Substitutions in a minibinder against a Prochlorococcus DUF4332 domain-containing protein

Target sequence: MNNKSLLKDLPKNFYQEEKILISNNIKTWDSLLSISDEEINHLIYGSLGSVRNLKRLKCIAYFICTLDIQLNEAALLMHSGLISNKAISRLTPQELVQKTGRFERILRTGRIPIIDLKKAHFLIEKAKKTLLDLPKSY

Starting binder sequence: MSEREKLRRAFERARRITKAYFEAKGREDLAERLDRLYSEVLRVGPVESGFESAEDGLDTAFFLFGDHVTVEDYEEVLRRIRS

Backbone model:
Amino acid sequence: MNNKSLLKDLPKNFYQEEKILISNNIKTWDSLLSISDEEINHLIYGSLGSVRNLKRLKCIAYFICTLDIQLNEAALLMHSGLISNKAISRLTPQELVQKTGRFERILRTGRIPIIDLKKAHFLIEKAKKTLLDLPKSY
Amino acid sequence: MSEREKLRRAFERARRITKAYFEAKGREDLAERLDRLYSEVLRVGPVESGFESAEDGLDTAFFLFGDHVTVEDYEEVLRRIRS
């Protein structure tokens, strides 16, 4: 199992959810992506975790699995308000860079942007490919 | 009041709570940086920034500043925002 498959080293705001997922033997991003809304409600019942945060982790899992990207990249997409490959596919590379770099710049992180123009171009093309590969309904 | 206005008010409250928390801990550097984040969200609009709840700003900050904050910080600020 490679590093992209393992659900670990989550941001601190997901501390409770990480504990819940691990204790229920949900240890990979693809296994998290597979759980239903009903299963989320069951996992959260009586816990300190939240339905909202598990759904946000599913969003991160979706990006990791469908775009084949790292946790920090997927989390940045989610925190930038991009919650689907459809949303990404509608952007120009310049728009994607601008949306995903805004808070890094405002907070003066001092780090190189996680998503640059070259990365944005590839992410948009990958997102478009995932939409073309969806099964057609009858 | 519209759902958009309700969200804006919730973000304004979260901004005040978060700033006060880190000021009380003597972390004026974090208080200022988090205040800048919330100010930008409020300037553009929470919905336009892709946020669904006031907690989203806190979560974004803790993602970007993870090395400077603790789980205890997150849980206490979150408790105050929700109360």

All structures and binding outcomes described here are computational predictions, not measurements.

Step 1. L37→W + S49→L + L64→V is predicted to be very harmful, and the starting design remains the baseline. There, binder L37 (helix 2) and L64 (helix 3) both rest against target F103 and L107, while loop residue S49 hydrogen-bonds to target R102. The variant cannot be placed reliably on the target. Resizing both leucines may spoil their fit to this hydrophobic patch, but no single substitution can be blamed.

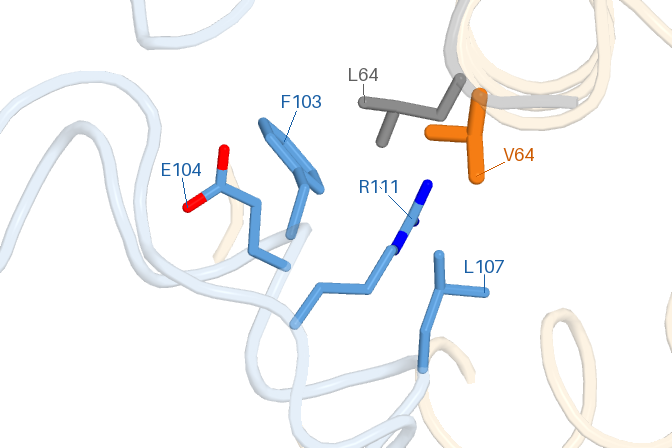
Binder L64→V, with the old side chain in gray, the new one in orange, and target F103, E104, L107 and R111 in blue. Throughout, dashed lines are the polar contacts of just the one model drawn; a bond that most other predictions lack is treated as absent in the text.

Step 2. With L30→V, the modelled interaction gets stronger, and the variant becomes the baseline. Neither leucine nor valine at this helix 2 position makes lasting contact with the target, so the contacts do not explain the gain.

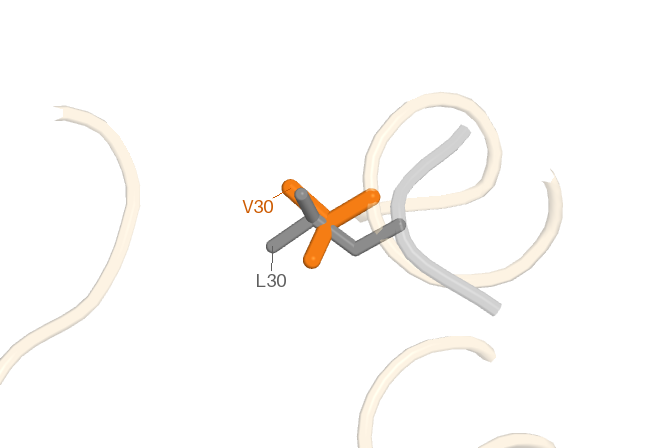
Binder L30→V, with no target residue near enough to be shown.

Step 3. E75→V is expected to reduce affinity and is not kept. In helix 4, binder E75 hydrogen-bonds to target Q16, whereas valine lies against target Y15. Binder Y74 also reaches Y15, and binder R33 gains a hydrogen bond to the backbone of target R108. These additions apparently do not make up for losing a polar side chain at position 75.

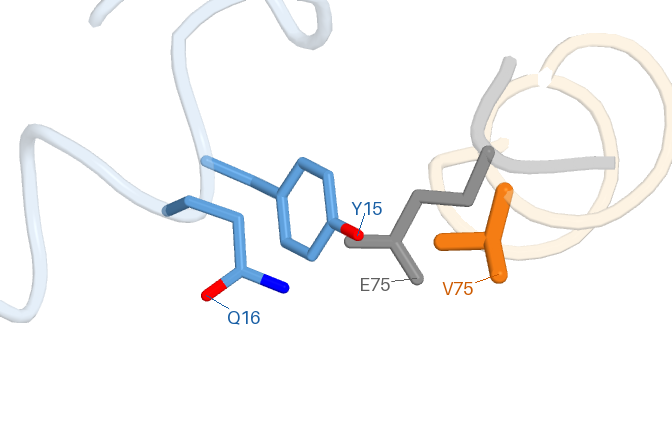
Binder E75→V beside target Y15 and Q16.

Step 4. On D59→Y, the modelled interface deteriorates sharply, so aspartate stays. Binder D59, in helix 3, touches target N13 and forms a salt bridge with target R56. Tyrosine still touches both but has no charge to pair with the arginine. The cost may come from the bulky ring in this polar site as much as from the lost charge.

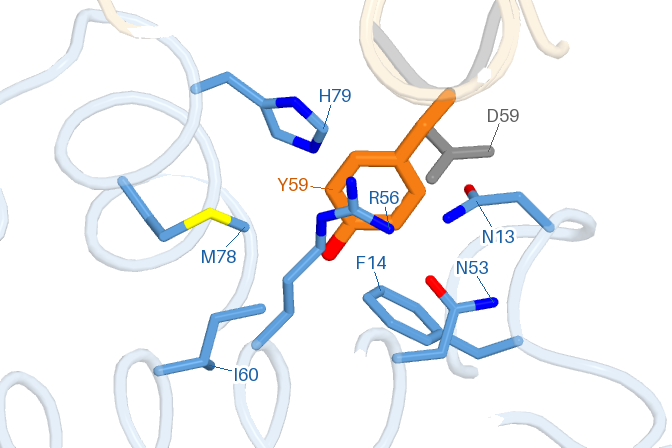
Binder D59→Y among target residues including N13, N53, R56 and H79.

Step 5. D56→E is predicted to diminish binding, and the baseline stands. From helix 3, binder D56 forms salt bridges with target R52 and R56, but glutamate keeps only the one to R52. Packing of binder E40 against target R102, and of binder T60 against target H79, is also lost. Because the charge is unchanged, the longer side chain probably positions its carboxylate less well.

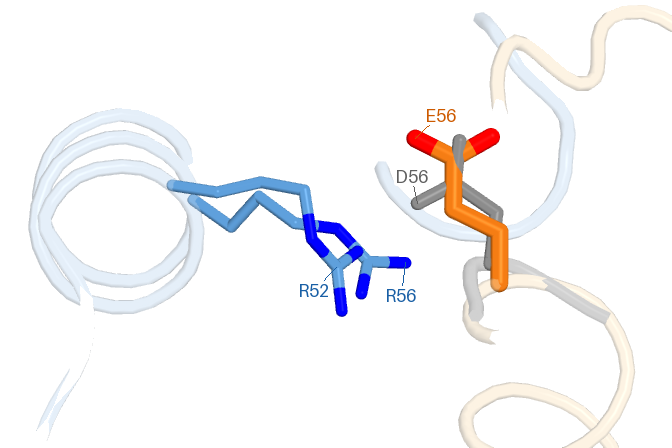
Binder D56→E with target R52 and R56.

Step 6. L37→F is predicted to boost binding greatly and is carried forward. Like leucine, phenylalanine sits against target F103 and L107, and its broad ring plausibly fills this hydrophobic patch better. Nearby, binder R33 now lies against target I106 and hydrogen-bonds to its backbone, binder E40 reaches target F103, and binder R36 is no longer close to the like charge of target R108. The gain comes even though binder S49 loses its hydrogen bond to target R102 and binder T60 leaves F103.

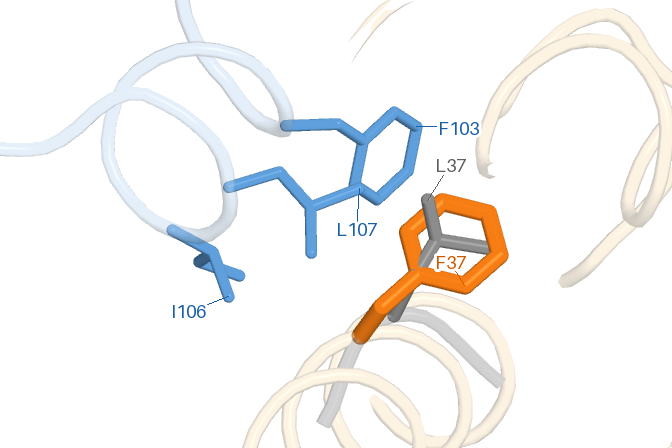
Binder L37→F with target F103, I106 and L107.

Step 7. R13→K is predicted to be harmless but brings no advantage, so the baseline keeps arginine. The position is in helix 1, where neither side chain engages the target steadily, and the positive charge is conserved.

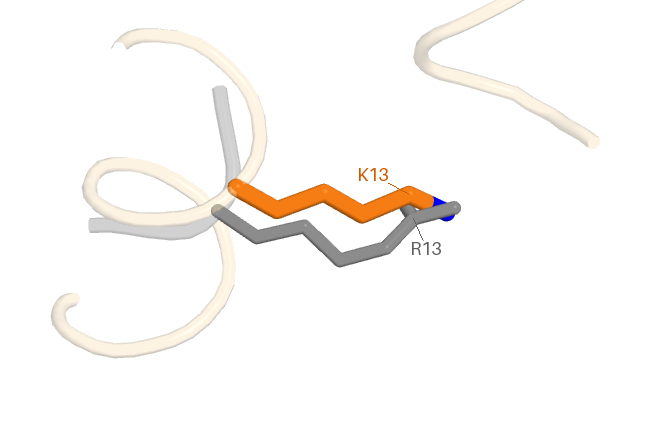
Binder R13→K, with no target residue within drawing distance.

Step 8. With R33→K + F37→H + F65→K, the modelled interaction gets much weaker, and the set is dropped. In the baseline, binder R33, F37 and F65 (helix 3) all converge on target L107, with R33 also meeting target I106 and F37 meeting target F103. No dependable bound arrangement emerges for the variant. Polar side chains in place of the phenylalanines probably suit this nonpolar surface poorly, though the individual effects are unresolved.

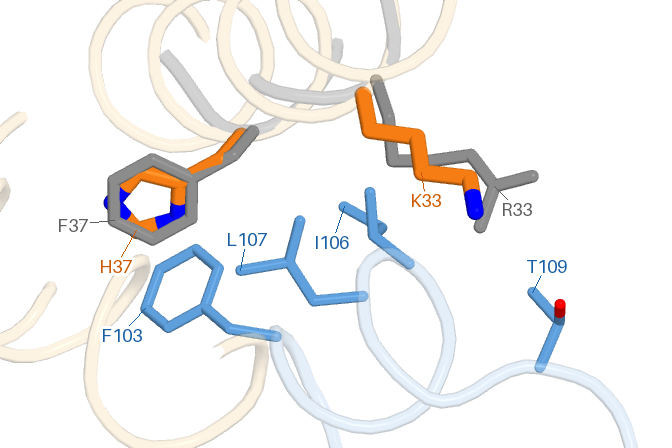
Binder F37→H + R33→K, overlaid on the earlier design's pose, with target F103, I106, L107 and T109.

Step 9. E40→F is predicted to be harmful and is not adopted. Both side chains at this helix 2 position contact target R102, F103 and I106, so the differences lie around them. Binder R33 loses its hydrogen bond to the target I106 backbone, and binder V44 and S49 come away from target R102 and F103, respectively. New contacts from binder S49 to R102 and T60 to F103 seem not to compensate. The ring may displace its neighbours.

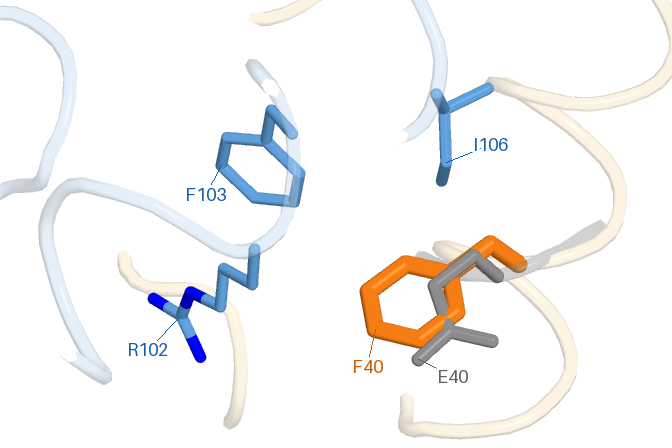
Binder E40→F with target R102, F103 and I106.

Step 10. D59→Y + T60→R + L64→W is expected to reduce affinity severely, leaving the baseline in place. Beforehand, these helix 3 residues engage target N13 and R52 (from D59), H79 (from T60), and F103, E104, L107 and R108 (from L64). The variant's position on the target is too uncertain to assign contacts. D59→Y is already very unfavorable alone in step 4, and the other enlargements may add crowding.

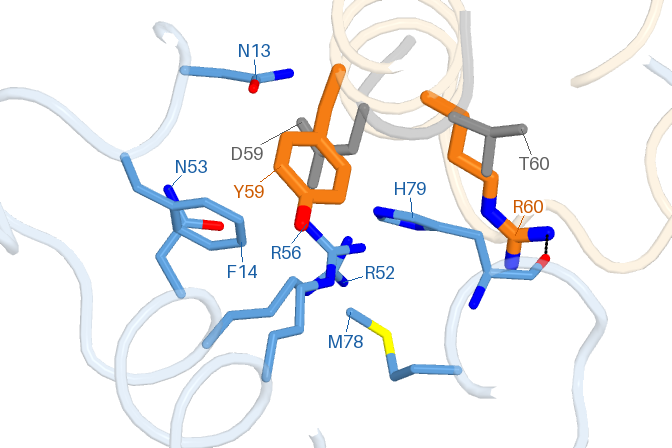
Binder D59→Y + T60→R near target residues including N13, R52, R56 and H79.

Step 11. The substitutions R33→T + E40→K + F63→Y make the modelled interaction weaker and are set aside. Binder T33 still touches target I106 but lacks the arginine's backbone hydrogen bond and its contact with target L107. Binder K40 hydrogen-bonds to the backbone of target R102, bringing a positive charge near that arginine. In helix 3, binder Y63 keeps the ring contacts with target P11, A75, L76 and H79 and hydrogen-bonds to the target N72 backbone. Any of the three could be responsible.

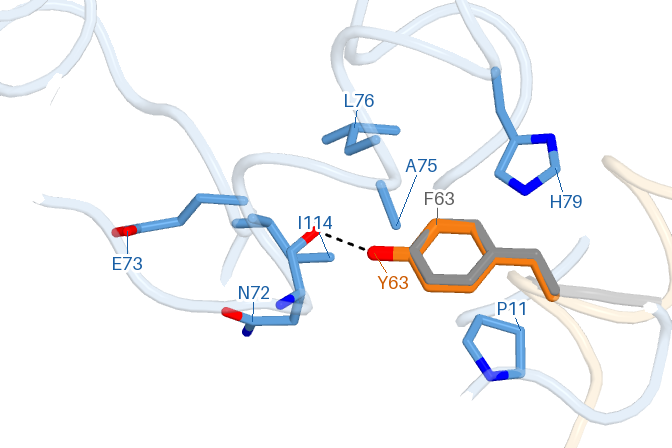
Binder F63→Y among target residues including P11, N72, A75, L76 and H79.

Step 12. R36→E leaves predicted binding about the same, and arginine is retained. Either side chain at this helix 2 position only grazes target I106, which may be why even a charge reversal matters so little.

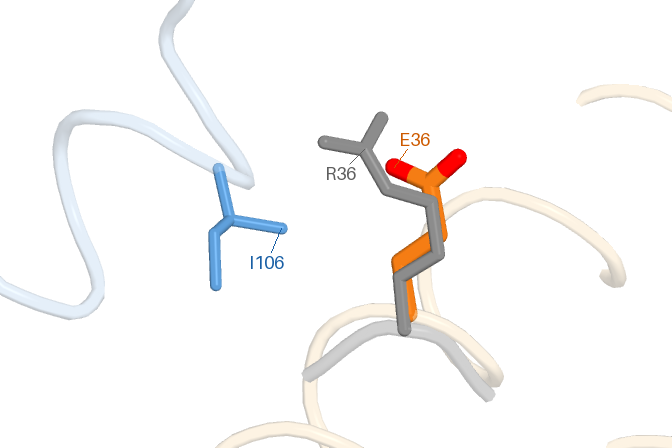
Binder R36→E beside target I106.

Step 13. With L64→F, the modelled interface deteriorates markedly, so leucine stays. Phenylalanine keeps the contacts with target F103, E104, L107 and R108, and adds one with target L76 and a backbone hydrogen bond to R108. Other gains include a salt bridge from binder D67 to target K12. However, binder R33 loses its hold on target I106 and L107, suggesting that the larger ring disturbs the seating of helix 2. Added contacts need not mean a better fit.

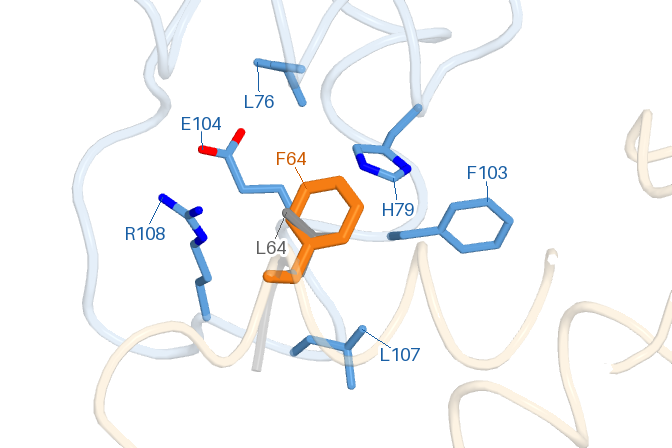
Binder L64→F with target L76, H79, F103, E104, L107 and R108.

Step 14. T60→A + F65→L + H68→E improves the modelled interface, and all three enter the baseline. Binder A60 stays against target H79 without the threonine's hydrogen bonds, and binder L65 preserves the contact with target L107. In the binder loop, E68 brushes L107, where histidine had no lasting contact. Binder R33 shifts its hydrogen bond from the backbone of target I106 to that of L107, while binder L34 and R36 settle against L107 and I106, respectively. Smaller side chains may let helix 2 sit more snugly, but the credit belongs to the set.

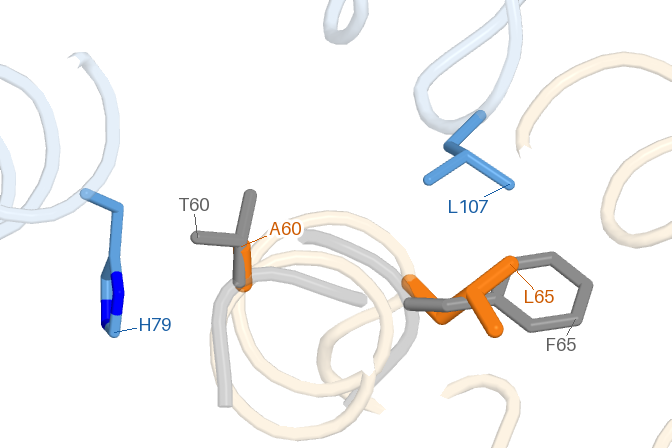
Binder T60→A + F65→L with target H79 and L107.

Step 15. F63→T + E68→Y + V69→Q is predicted to diminish binding greatly and is rejected. Binder F63 occupies a pocket formed by target P11, N72, A75, L76, H79 and I114. Threonine reaches only P11 and H79 of these, although it hydrogen-bonds to target N13 and H79. In the binder loop, Y68 has no steady partner, and Q69 trades packing against target K12 for a backbone hydrogen bond. The underfilled pocket is the likeliest cause, though F63→T is not tested alone.

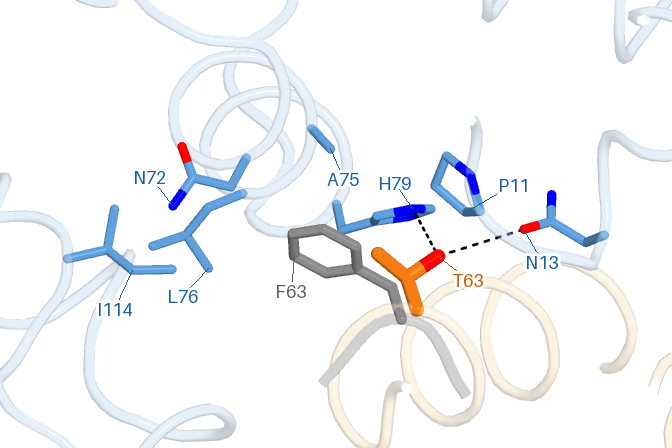
Binder F63→T with target P11, N13, N72, A75, L76, H79 and I114.

Step 16. After D59→Q, the modelled interaction is about as strong as before, and the baseline is unchanged. Binder D59 here touches and hydrogen-bonds to target N13. Glutamine does the same and adds hydrogen bonds to target N53 and R56. Taken with step 4, this suggests that the site needs a modestly sized polar side chain more than a negative charge.

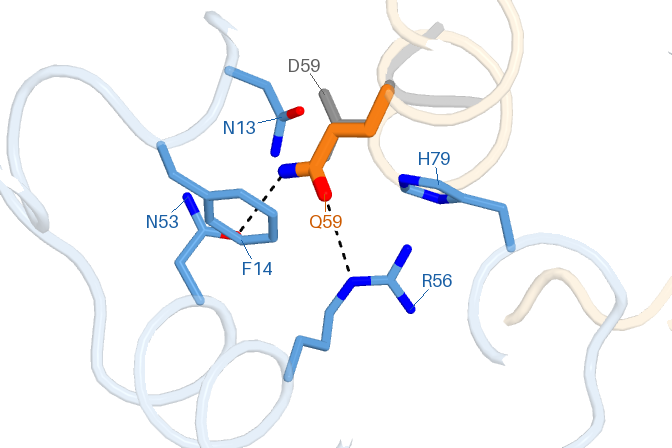
Binder D59→Q with target N13, F14, N53, R56 and H79.

Step 17. V71→R is expected to have little effect on affinity and is not carried forward. Binder V71, in helix 4, lies against target K12 and Y15. Arginine keeps only Y15, and binder V69 also loses its packing against K12, so these K12 contacts appear dispensable.

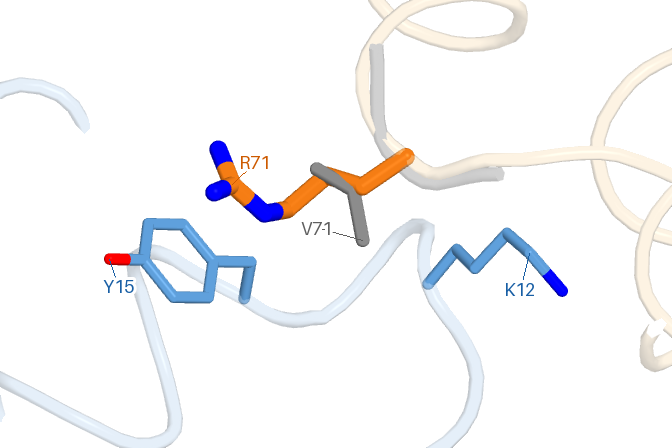
Binder V71→R beside target K12 and Y15.

Step 18. E75→D is predicted to be neutral, and glutamate stays. In this baseline binder E75 only skims target Y15 and Q16, while aspartate touches Y15 and hydrogen-bonds to it. Alongside step 3, this is consistent with a preference for a polar or acidic residue whose length matters little.

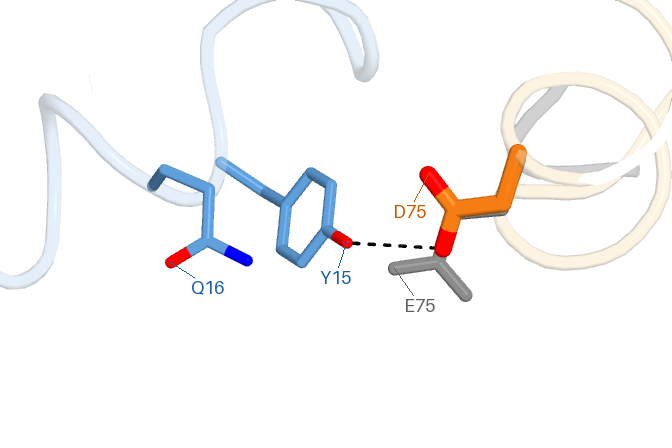
Binder E75→D beside target Y15 and Q16.

Step 19. With G50→A, the modelled interface neither improves nor deteriorates appreciably, so glycine is kept. This binder loop residue lightly touches target G81, and alanine extends that faint contact to target H79 and S80. There seems to be room for a methyl group but little to gain from it.

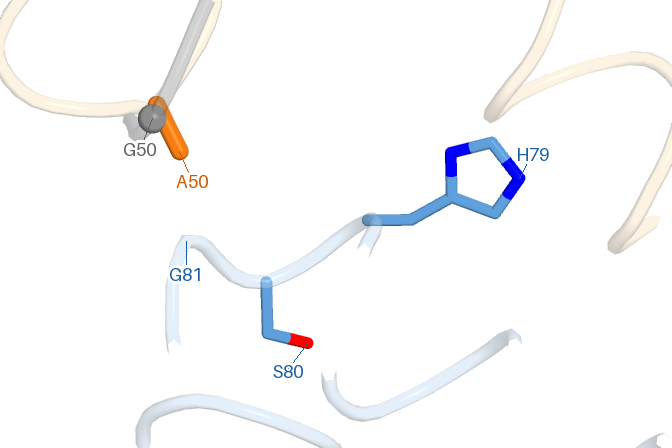
Binder G50→A near target H79, S80 and G81.

The best design is the baseline from step 14, which carries L30→V + L37→F + T60→A + F65→L + H68→E. Its interface is modelled with confidence, and it is predicted to bind far better than the starting design.

Final binder sequence: MSEREKLRRAFERARRITKAYFEAKGREDVAERLDRFYSEVLRVGPVESGFESAEDGLDAAFFLLGDEVTVEDYEEVLRRIRS

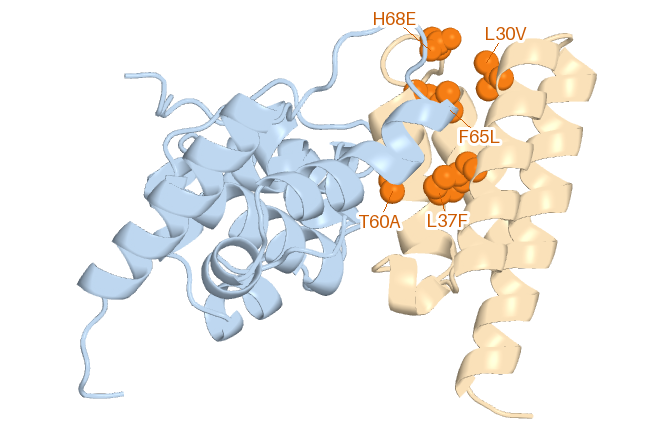
The whole final complex, with the target in pale blue, the binder in pale orange and the side chains that differ from the start as orange spheres.

The predictions favor a binder that covers target F103 and L107 with closely sized hydrophobic side chains. Phenylalanine at binder position 37 gives the largest gain from a single substitution, and leucine is strongly preferred to phenylalanine at 64. Binder L34, V41, F51 and L65 complete this cover, bordered by R33 at the target backbone and E40 along target R102, F103 and I106. The other apparent anchor is binder F63, in the pocket around target L76 and H79. Alanine at binder position 60, leucine at 65 and glutamate at 68 are supported only as a group, and valine at 30 helps without an evident contact.

On the polar side, the predictions favor a short acidic residue at binder position 56 to bridge target R52 and R56, aspartate or glutamine at 59 facing target N13, and an acidic residue over valine at 75. Binder positions 13, 36, 50 and 71 tolerate the substitutions tried. The predictions disfavor aromatic rings at 40, 59 and 64 and, on the less direct evidence of combined substitutions, polar residues at 37 and 65 or a small one at 63.